The target was a glutathione-specific gamma-glutamylcyclotransferase from Rhodospirillales, possibly a single domain of it: MTADAIGDASDFWVFGYGSLMWDPCFTVAESSWGIVRGYHRALCILSVRNRGTWEQPGLALGLERGGSCRGRIFRIPPDAVATARAALWAREMPNEAYVPRLLSVRLDDGRRLPALVFVARPGHPQHVSHLPPSAAAIMVAEGRGQYGTALDYLRNVVAHLDGFGIADGPLHRILSLAEAIAGDAATG

The starting binder was a 117-residue nanobody: QVQLAESGGGLVQPGGSLRLSCSASGGIDWPLFQGWYRQAPGKQRELVASIINVTRDVTNYADSVKGRFTISRDNVEKRVYLEMNNLKPEDTAVYYCNARVLFRDYWGQGTQVTVSS

Structure prediction before any mutation:
Amino acid sequence: MTADAIGDASDFWVFGYGSLMWDPCFTVAESSWGIVRGYHRALCILSVRNRGTWEQPGLALGLERGGSCRGRIFRIPPDAVATARAALWAREMPNEAYVPRLLSVRLDDGRRLPALVFVARPGHPQHVSHLPPSAAAIMVAEGRGQYGTALDYLRNVVAHLDGFGIADGPLHRILSLAEAIAGDAATG
Amino acid sequence: QVQLAESGGGLVQPGGSLRLSCSASGGIDWPLFQGWYRQAPGKQRELVASIINVTRDVTNYADSVKGRFTISRDNVEKRVYLEMNNLKPEDTAVYYCNARVLFRDYWGQGTQVTVSS
Repeated sequence: MTADAIGDASDFWVFGYGSLMWDPCFTVAESSWGIVRGYHRALCILSVRNRGTWEQPGLALGLERGGSCRGRIFRIPPDAVATARAALWAREMPNEAYVPRLLSVRLDDGRRLPALVFVARPGHPQHVSHLPPSAAAIMVAEGRGQYGTALDYLRNVVAHLDGFGIADGPLHRILSLAEAIAGDAATG
Repeated sequence: QVQLAESGGGLVQPGGSLRLSCSASGGIDWPLFQGWYRQAPGKQRELVASIINVTRDVTNYADSVKGRFTISRDNVEKRVYLEMNNLKPEDTAVYYCNARVLFRDYWGQGTQVTVSS
């Protein structure tokens, strides 16, 4: 799907499962909470610029096939759709590690509607699926890029998910392991 | 103690091929990052090729060697290779094997590659 495939005149909804939930790059007319079925949140994208390098990769969030994902859905005012589309593509598409998809979201208020979601692109060099927690924790503990450490990134993700009441046991497990690795490196 | 050792360097004519090998002893069997660096006289050491050992191998190459060099690893023999094809005089350098695990860098002693007619 390209930016042009979203359409100009209809309701435009965006589903965020990571930083978009607390830092949307667009004007919001309405927000709610909802669930996407068929995809789950995971640290499945190698970060090789922002939170790591090719020599010391970090990790970033993506959606992978399987399970479900609770997140935040946003409606964009019609007059802001073009600007929002441009901002989202600039933020999410520079390496094409994500695929823009229209997925059905069930909102907490009972509505069911299509939303733009950026899912992990299968086969992309930066897409790594089914990482064992120990491997993910190493990359989180060691990754450092232009925006800081992968560890700080994951700390921030977990803190926001907790603040929203969104349970994500796998991310907590990876964070705990990564904190232990970083603590051992500092003392030893 | 992890020890890395390179082999396979030598003198070759332009257009020729070489295969570098790196072995590891005394350490972790599965380092997350393994790479080949090179350093020409009077120049900074540069990353040539890398492999990140996750659920699958993820490789990356310097622009100057893309399409000519291939990094690979053998998990049974615990070796990392650099297949170098269509070699050019500017590829002349000492090539170093590198592995990174848990904030630690390990380096080999280097192997000389000379491309000259």

The site combined a helical surface, including the target's Ile138, Met139, Ala141, Glu142 and Ala185, with two loop regions, one carrying Trp54, Glu55 and Pro57 and the other running from His124 to Leu131. The target's Leu46 lay on a strand. The nanobody faced the helices with CDR1 and CDR3, and the loop around His124 with CDR2.

Every structure and outcome here was predicted by computer, and none was measured. Each candidate was built on, and compared with, the best design so far, called the working design. Replacements always refer to the nanobody, numbered sequentially rather than by an antibody scheme.

We begin in CDR1 with L32R, where the leucine had rested against the target's Ile138. This candidate was expected to be a weaker binder. It had no reliable pose, but a charged side chain was probably a poor partner for that nonpolar spot.

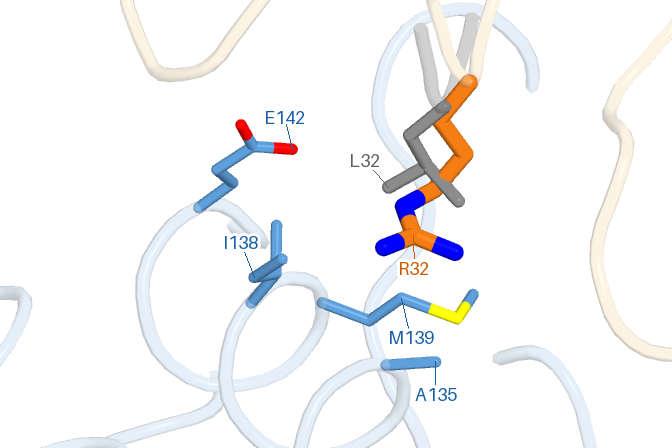
L32R near the target's Ile138 and Met139, with the old side chain gray, the new one orange and target residues blue. Dashes in these pictures mark polar contacts in a single prediction; the description keeps to bonds found in a majority of the models.

V58I added one carbon to a CDR2 valine that touched the target's Leu46. Predicted binding was essentially unchanged. Isoleucine made the same contact, suggesting that either branched side chain fitted, and the starting design stayed in place.

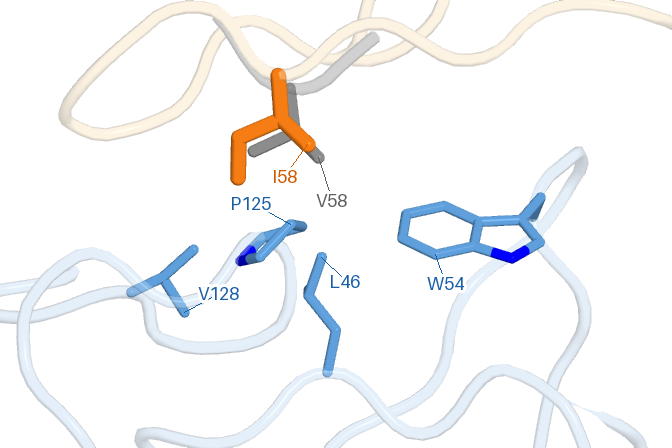
V58I beside the target's Leu46 and Trp54.

R56K/V58I/R100K combined that replacement with two lysines. Arg56 in CDR2 had hydrogen-bonded to the backbone of the target's His124 and His127, while Arg100 in CDR3 had lain against Glu55 and bonded to its backbone. The result was expected to be a stronger binder and became the working design.

Lys56 kept both backbone partners, Ile58 met the target's Trp54, and Lys100 stayed against Glu55 without the hydrogen bond. Since V58I alone had made little difference, one or both lysines probably mattered, though the contacts did not reveal why.

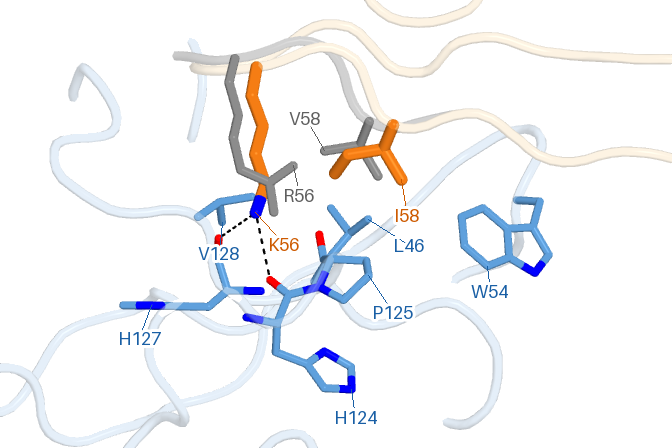
R56K and V58I with the target's Leu46, Trp54, His124 and His127.

Next came L32I/D105S. By then Leu32 only grazed the target's Ile138 and Met139, and Asp105 in CDR3 had no lasting contact. A stronger binder was predicted, so both replacements were carried forward. Ile32 settled against Ile138, while Ser105 remained out of contact. A closer fit may have helped, but so might removing a negative charge when the site held two glutamates.

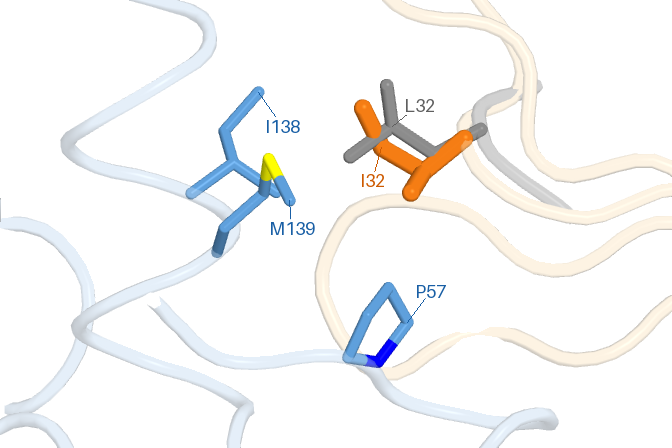
L32I with the target's Pro57, Ile138 and Met139.

F103S removed a CDR3 ring that had covered the target's Ala141, Glu142 and Ala185, at a position whose backbone also bonded to Glu142. This was expected to be a much weaker binder. Serine preserved the hydrogen bond and none of the packing. Alanines leave room for a broad side chain on a helical surface, and the ring had probably filled it.

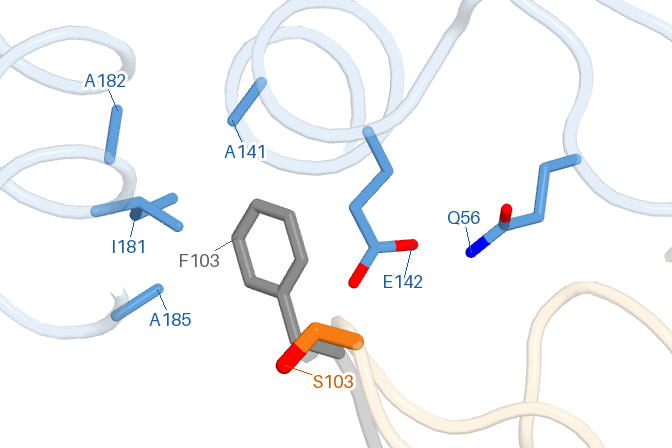
F103S opposite the target's Ala141, Glu142 and Ala185.

K56Q/F103I changed that same ring along with the lysine that bonded to the target's His124 and His127. Predicted binding fell sharply, and no dependable pose emerged. Glutamine lacks the charge and isoleucine the flat face, so either could have been responsible.

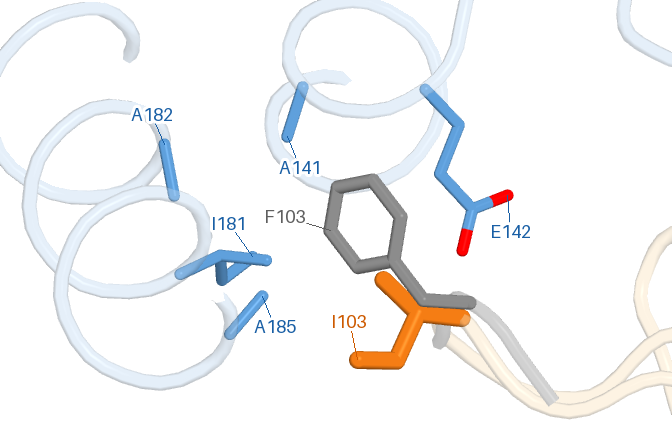
F103I with the target's Ala141, Glu142 and Ala185.

In CDR3, Leu102 leaned on the target's Ile138 and bonded through its own backbone to Glu142. With L102N, the nanobody was expected to be a weaker binder. The bond survived, but the Ile138 contact disappeared. Asparagine is close to leucine in size, so its polarity was the likely problem.

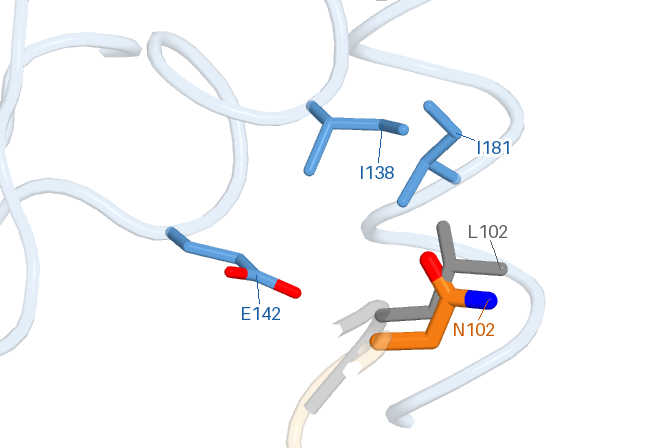
L102N near the target's Ile138 and Glu142.

F33Y/T55I added a hydroxyl in CDR1 and removed one in CDR2. Phe33 had sat against the target's Trp54 and Glu55, while Thr55 had bonded to the Ser129 backbone and touched Leu131. The prediction was for a far weaker binder, with no trustworthy pose. Isoleucine cannot make threonine's side-chain hydrogen bond, and tyrosine may have crowded its neighbors, but the two effects could not be separated.

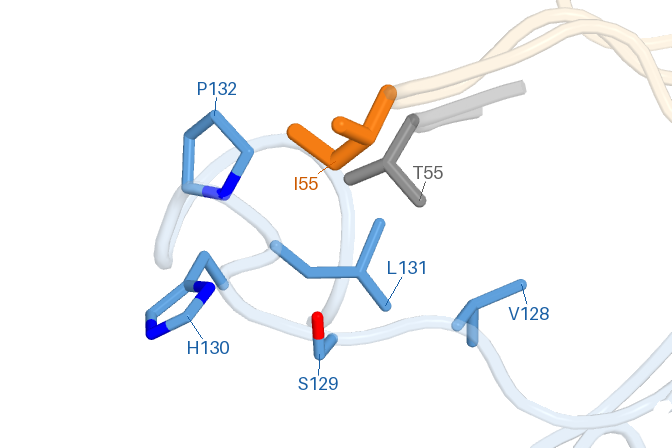
T55I beside the target's Ser129 and Leu131.

F33K/I58W altered two residues that shared the target's Trp54, with Phe33 also touching Glu55 and Ile58 also touching Leu46. This candidate was expected to bind much more weakly and could not be placed with confidence. Lysine might have paired with Glu55, but losing the ring, or squeezing in a tryptophan, perhaps outweighed any attraction.

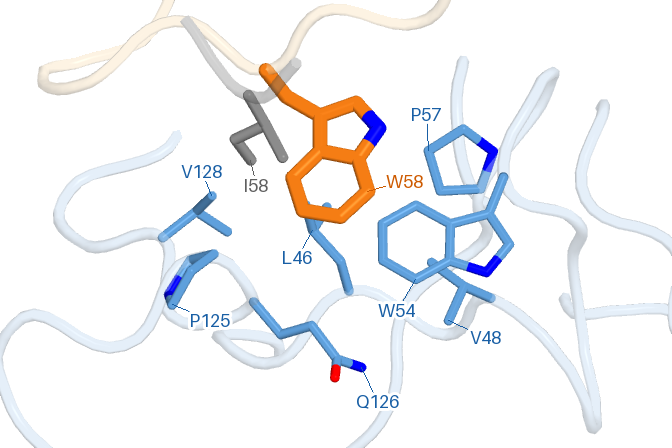
I58W among the target's Leu46, Val48, Trp54 and Pro57.

Back in CDR1, W30Y/I32L exchanged a tryptophan that had no persistent contact and the isoleucine that touched the target's Ile138. An about equally good binder was predicted, and the working design was retained. Tyr30 found no steady partner, while Leu32 met Pro57 and Met139. Position 32 apparently accepted either nonpolar shape, a reason not to credit the earlier gain to isoleucine alone.

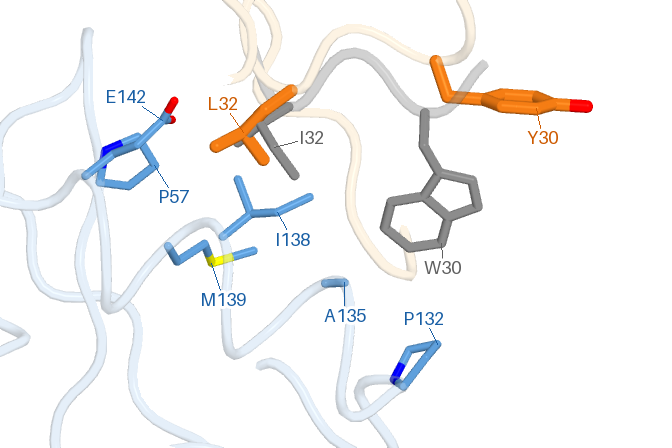
W30Y and I32L with the target's Pro57, Ala135, Ile138 and Met139.

W30F/F103L changed the same tryptophan, still without a steady partner, and the ring over the target's Ala141, Glu142 and Ala185. It was expected to be a weaker binder. Phe30 made no lasting contact, and Leu103 kept its bond and packing with Glu142 but lost both alanines. Leucine probably covered too little surface, although W30F may have contributed.

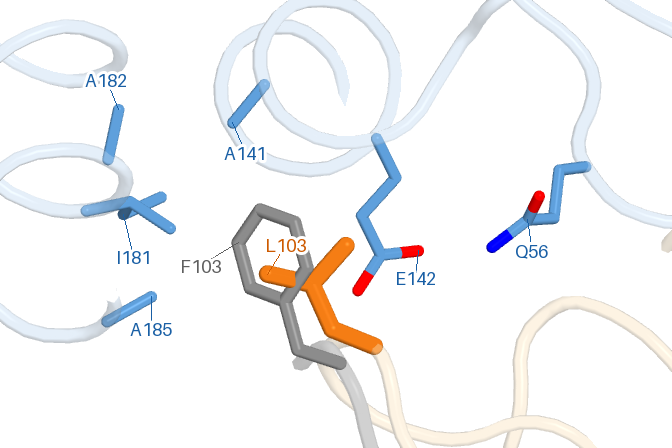
F103L facing the target's Ala141, Glu142 and Ala185.

F33I/I52F/L102Y touched all three CDRs. On the target, Phe33 had contacted Trp54 and Glu55, Ile52 had contacted Trp54 and Pro57, and Leu102 had engaged Ile138 and Glu142. A much weaker binder was expected, and the pose was too uncertain to read. The side chains stayed largely hydrophobic, which suggested that shape mattered too, without identifying the culprit.

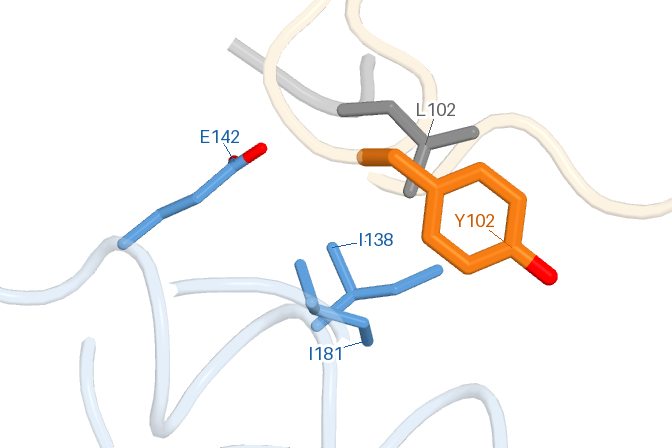
L102Y with the target's Ile138, Glu142 and Ile181.

K56S shortened the side chain that bonded to the backbone of the target's His124 and His127. That single replacement was expected to give a far weaker binder. Serine held no steady contact, and new packing between the nanobody's Ile58 and the target's Pro125 did not compensate. Arginine and lysine had both reached this loop, so a long, positively charged donor probably suited its backbone carbonyls.

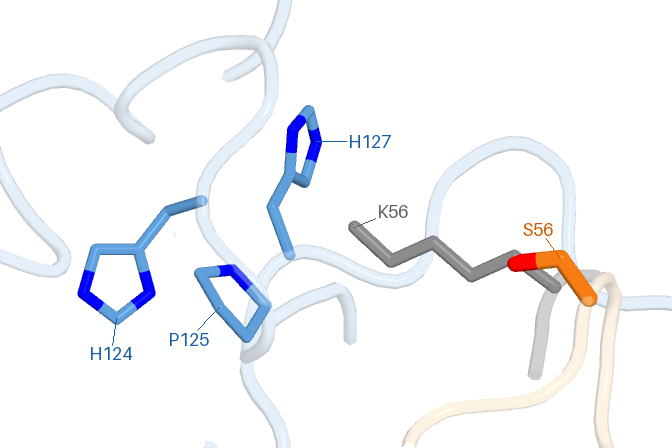
K56S next to the target's His124, Pro125 and His127.

P31F replaced a CDR1 proline that had no regular contact with the target. The candidate was expected to be a stronger binder and took over as the working design. Phe31 had no regular contact either, so the contacts did not explain the gain. Removing proline's backbone constraint may have let the loop settle differently.

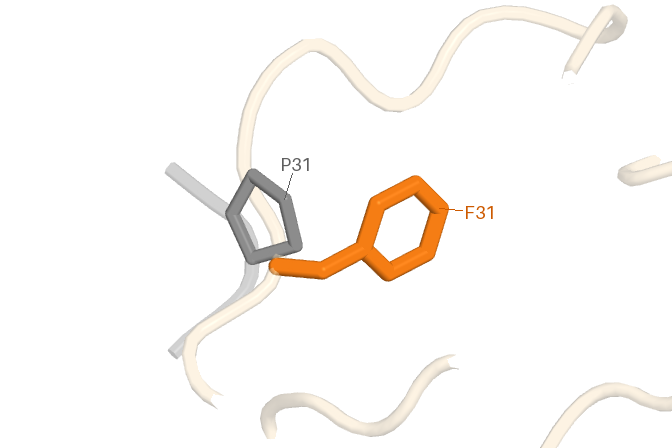
P31F, with no target residue close enough to be drawn.

F33Y/L102W enlarged both the ring against the target's Trp54 and Glu55 and the side chain against Ile138. Binding was predicted to be far weaker, and no convincing pose was found. Both candidates containing Tyr33 had now fared badly, which cast suspicion on it, though each carried another replacement and tryptophan could have been too bulky here.

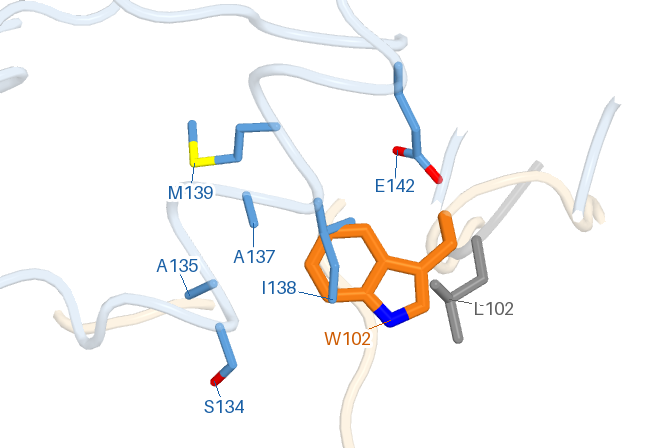
L102W, laid onto the earlier design's pose, with the target's Ile138, Met139 and Glu142.

L102S put a small residue where leucine had met the target's Ile138 and Glu142. A weaker binder was expected. Like asparagine, serine retained the backbone bond to Glu142 and lost Ile138, supporting the idea that nonpolar packing mattered at this position.

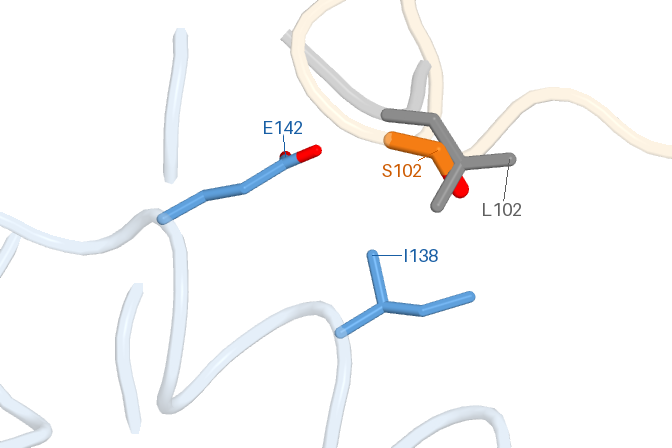
L102S beside the target's Ile138 and Glu142.

F33L/T55S/L102Y changed the nanobody's contacts with three parts of the target: Phe33 with Trp54 and Glu55, Thr55 with Ser129 and Leu131, and Leu102 with Ile138 and Glu142. It was expected to be a much weaker binder. Leu33 lost Trp54, Ser55 kept its hydrogen bond but lost Leu131, and Tyr102 preserved both contacts.

Elsewhere, Ile32 traded the target's Pro57 for Met139 and Phe103 gained Ile181, while Lys100 left Glu55 and Lys56 lost a bond to the Pro125 backbone. The nanobody may have shifted toward the helices at the expense of the loops, though no single replacement could be blamed.

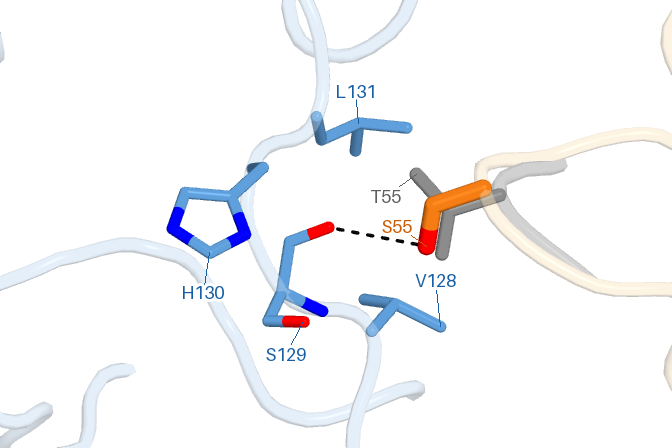
T55S with the target's Val128, Ser129 and Leu131.

The best design overall therefore carried P31F/L32I/R56K/V58I/R100K/D105S: QVQLAESGGGLVQPGGSLRLSCSASGGIDWFIFQGWYRQAPGKQRELVASIINVTKDITNYADSVKGRFTISRDNVEKRVYLEMNNLKPEDTAVYYCNAKVLFRSYWGQGTQVTVSS

It was expected to be a far stronger binder than the start, with moderate confidence in the modelled interface. In this model, its Trp30 also rested on the target's Ala135 and Ile138.

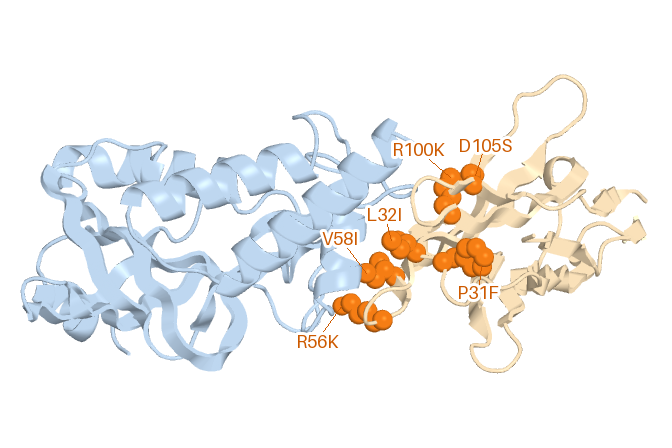
The whole final complex, with the target pale blue, the binder pale orange and side chains that differ from the start as orange spheres.

So what did this target want? On its helices, the predictions favored phenylalanine at nanobody position 103 over Ala141 and Ala185, leucine at 102 against Ile138, and isoleucine or leucine at 32. Backbone bonds to Glu142 were not enough without that packing. At the His124 loop, they favored a long, positive side chain at 56, with lysine in the best design.

Around the target's Trp54 and Glu55, the favored design used Phe33, Ile52, Ile58 and Lys100, supported by framework residues Leu47 and Asn60, while Thr55 held Ser129 and Leu131. The evidence here was less direct, since most of these changed only in combination or not at all. Phenylalanine was preferred to proline at 31, for reasons unknown.

The predictions argued against arginine at 32, small polar residues at 56, 102 or 103, and, more tentatively, any departure from phenylalanine at 33 or extra bulk at 52, 58 or 102.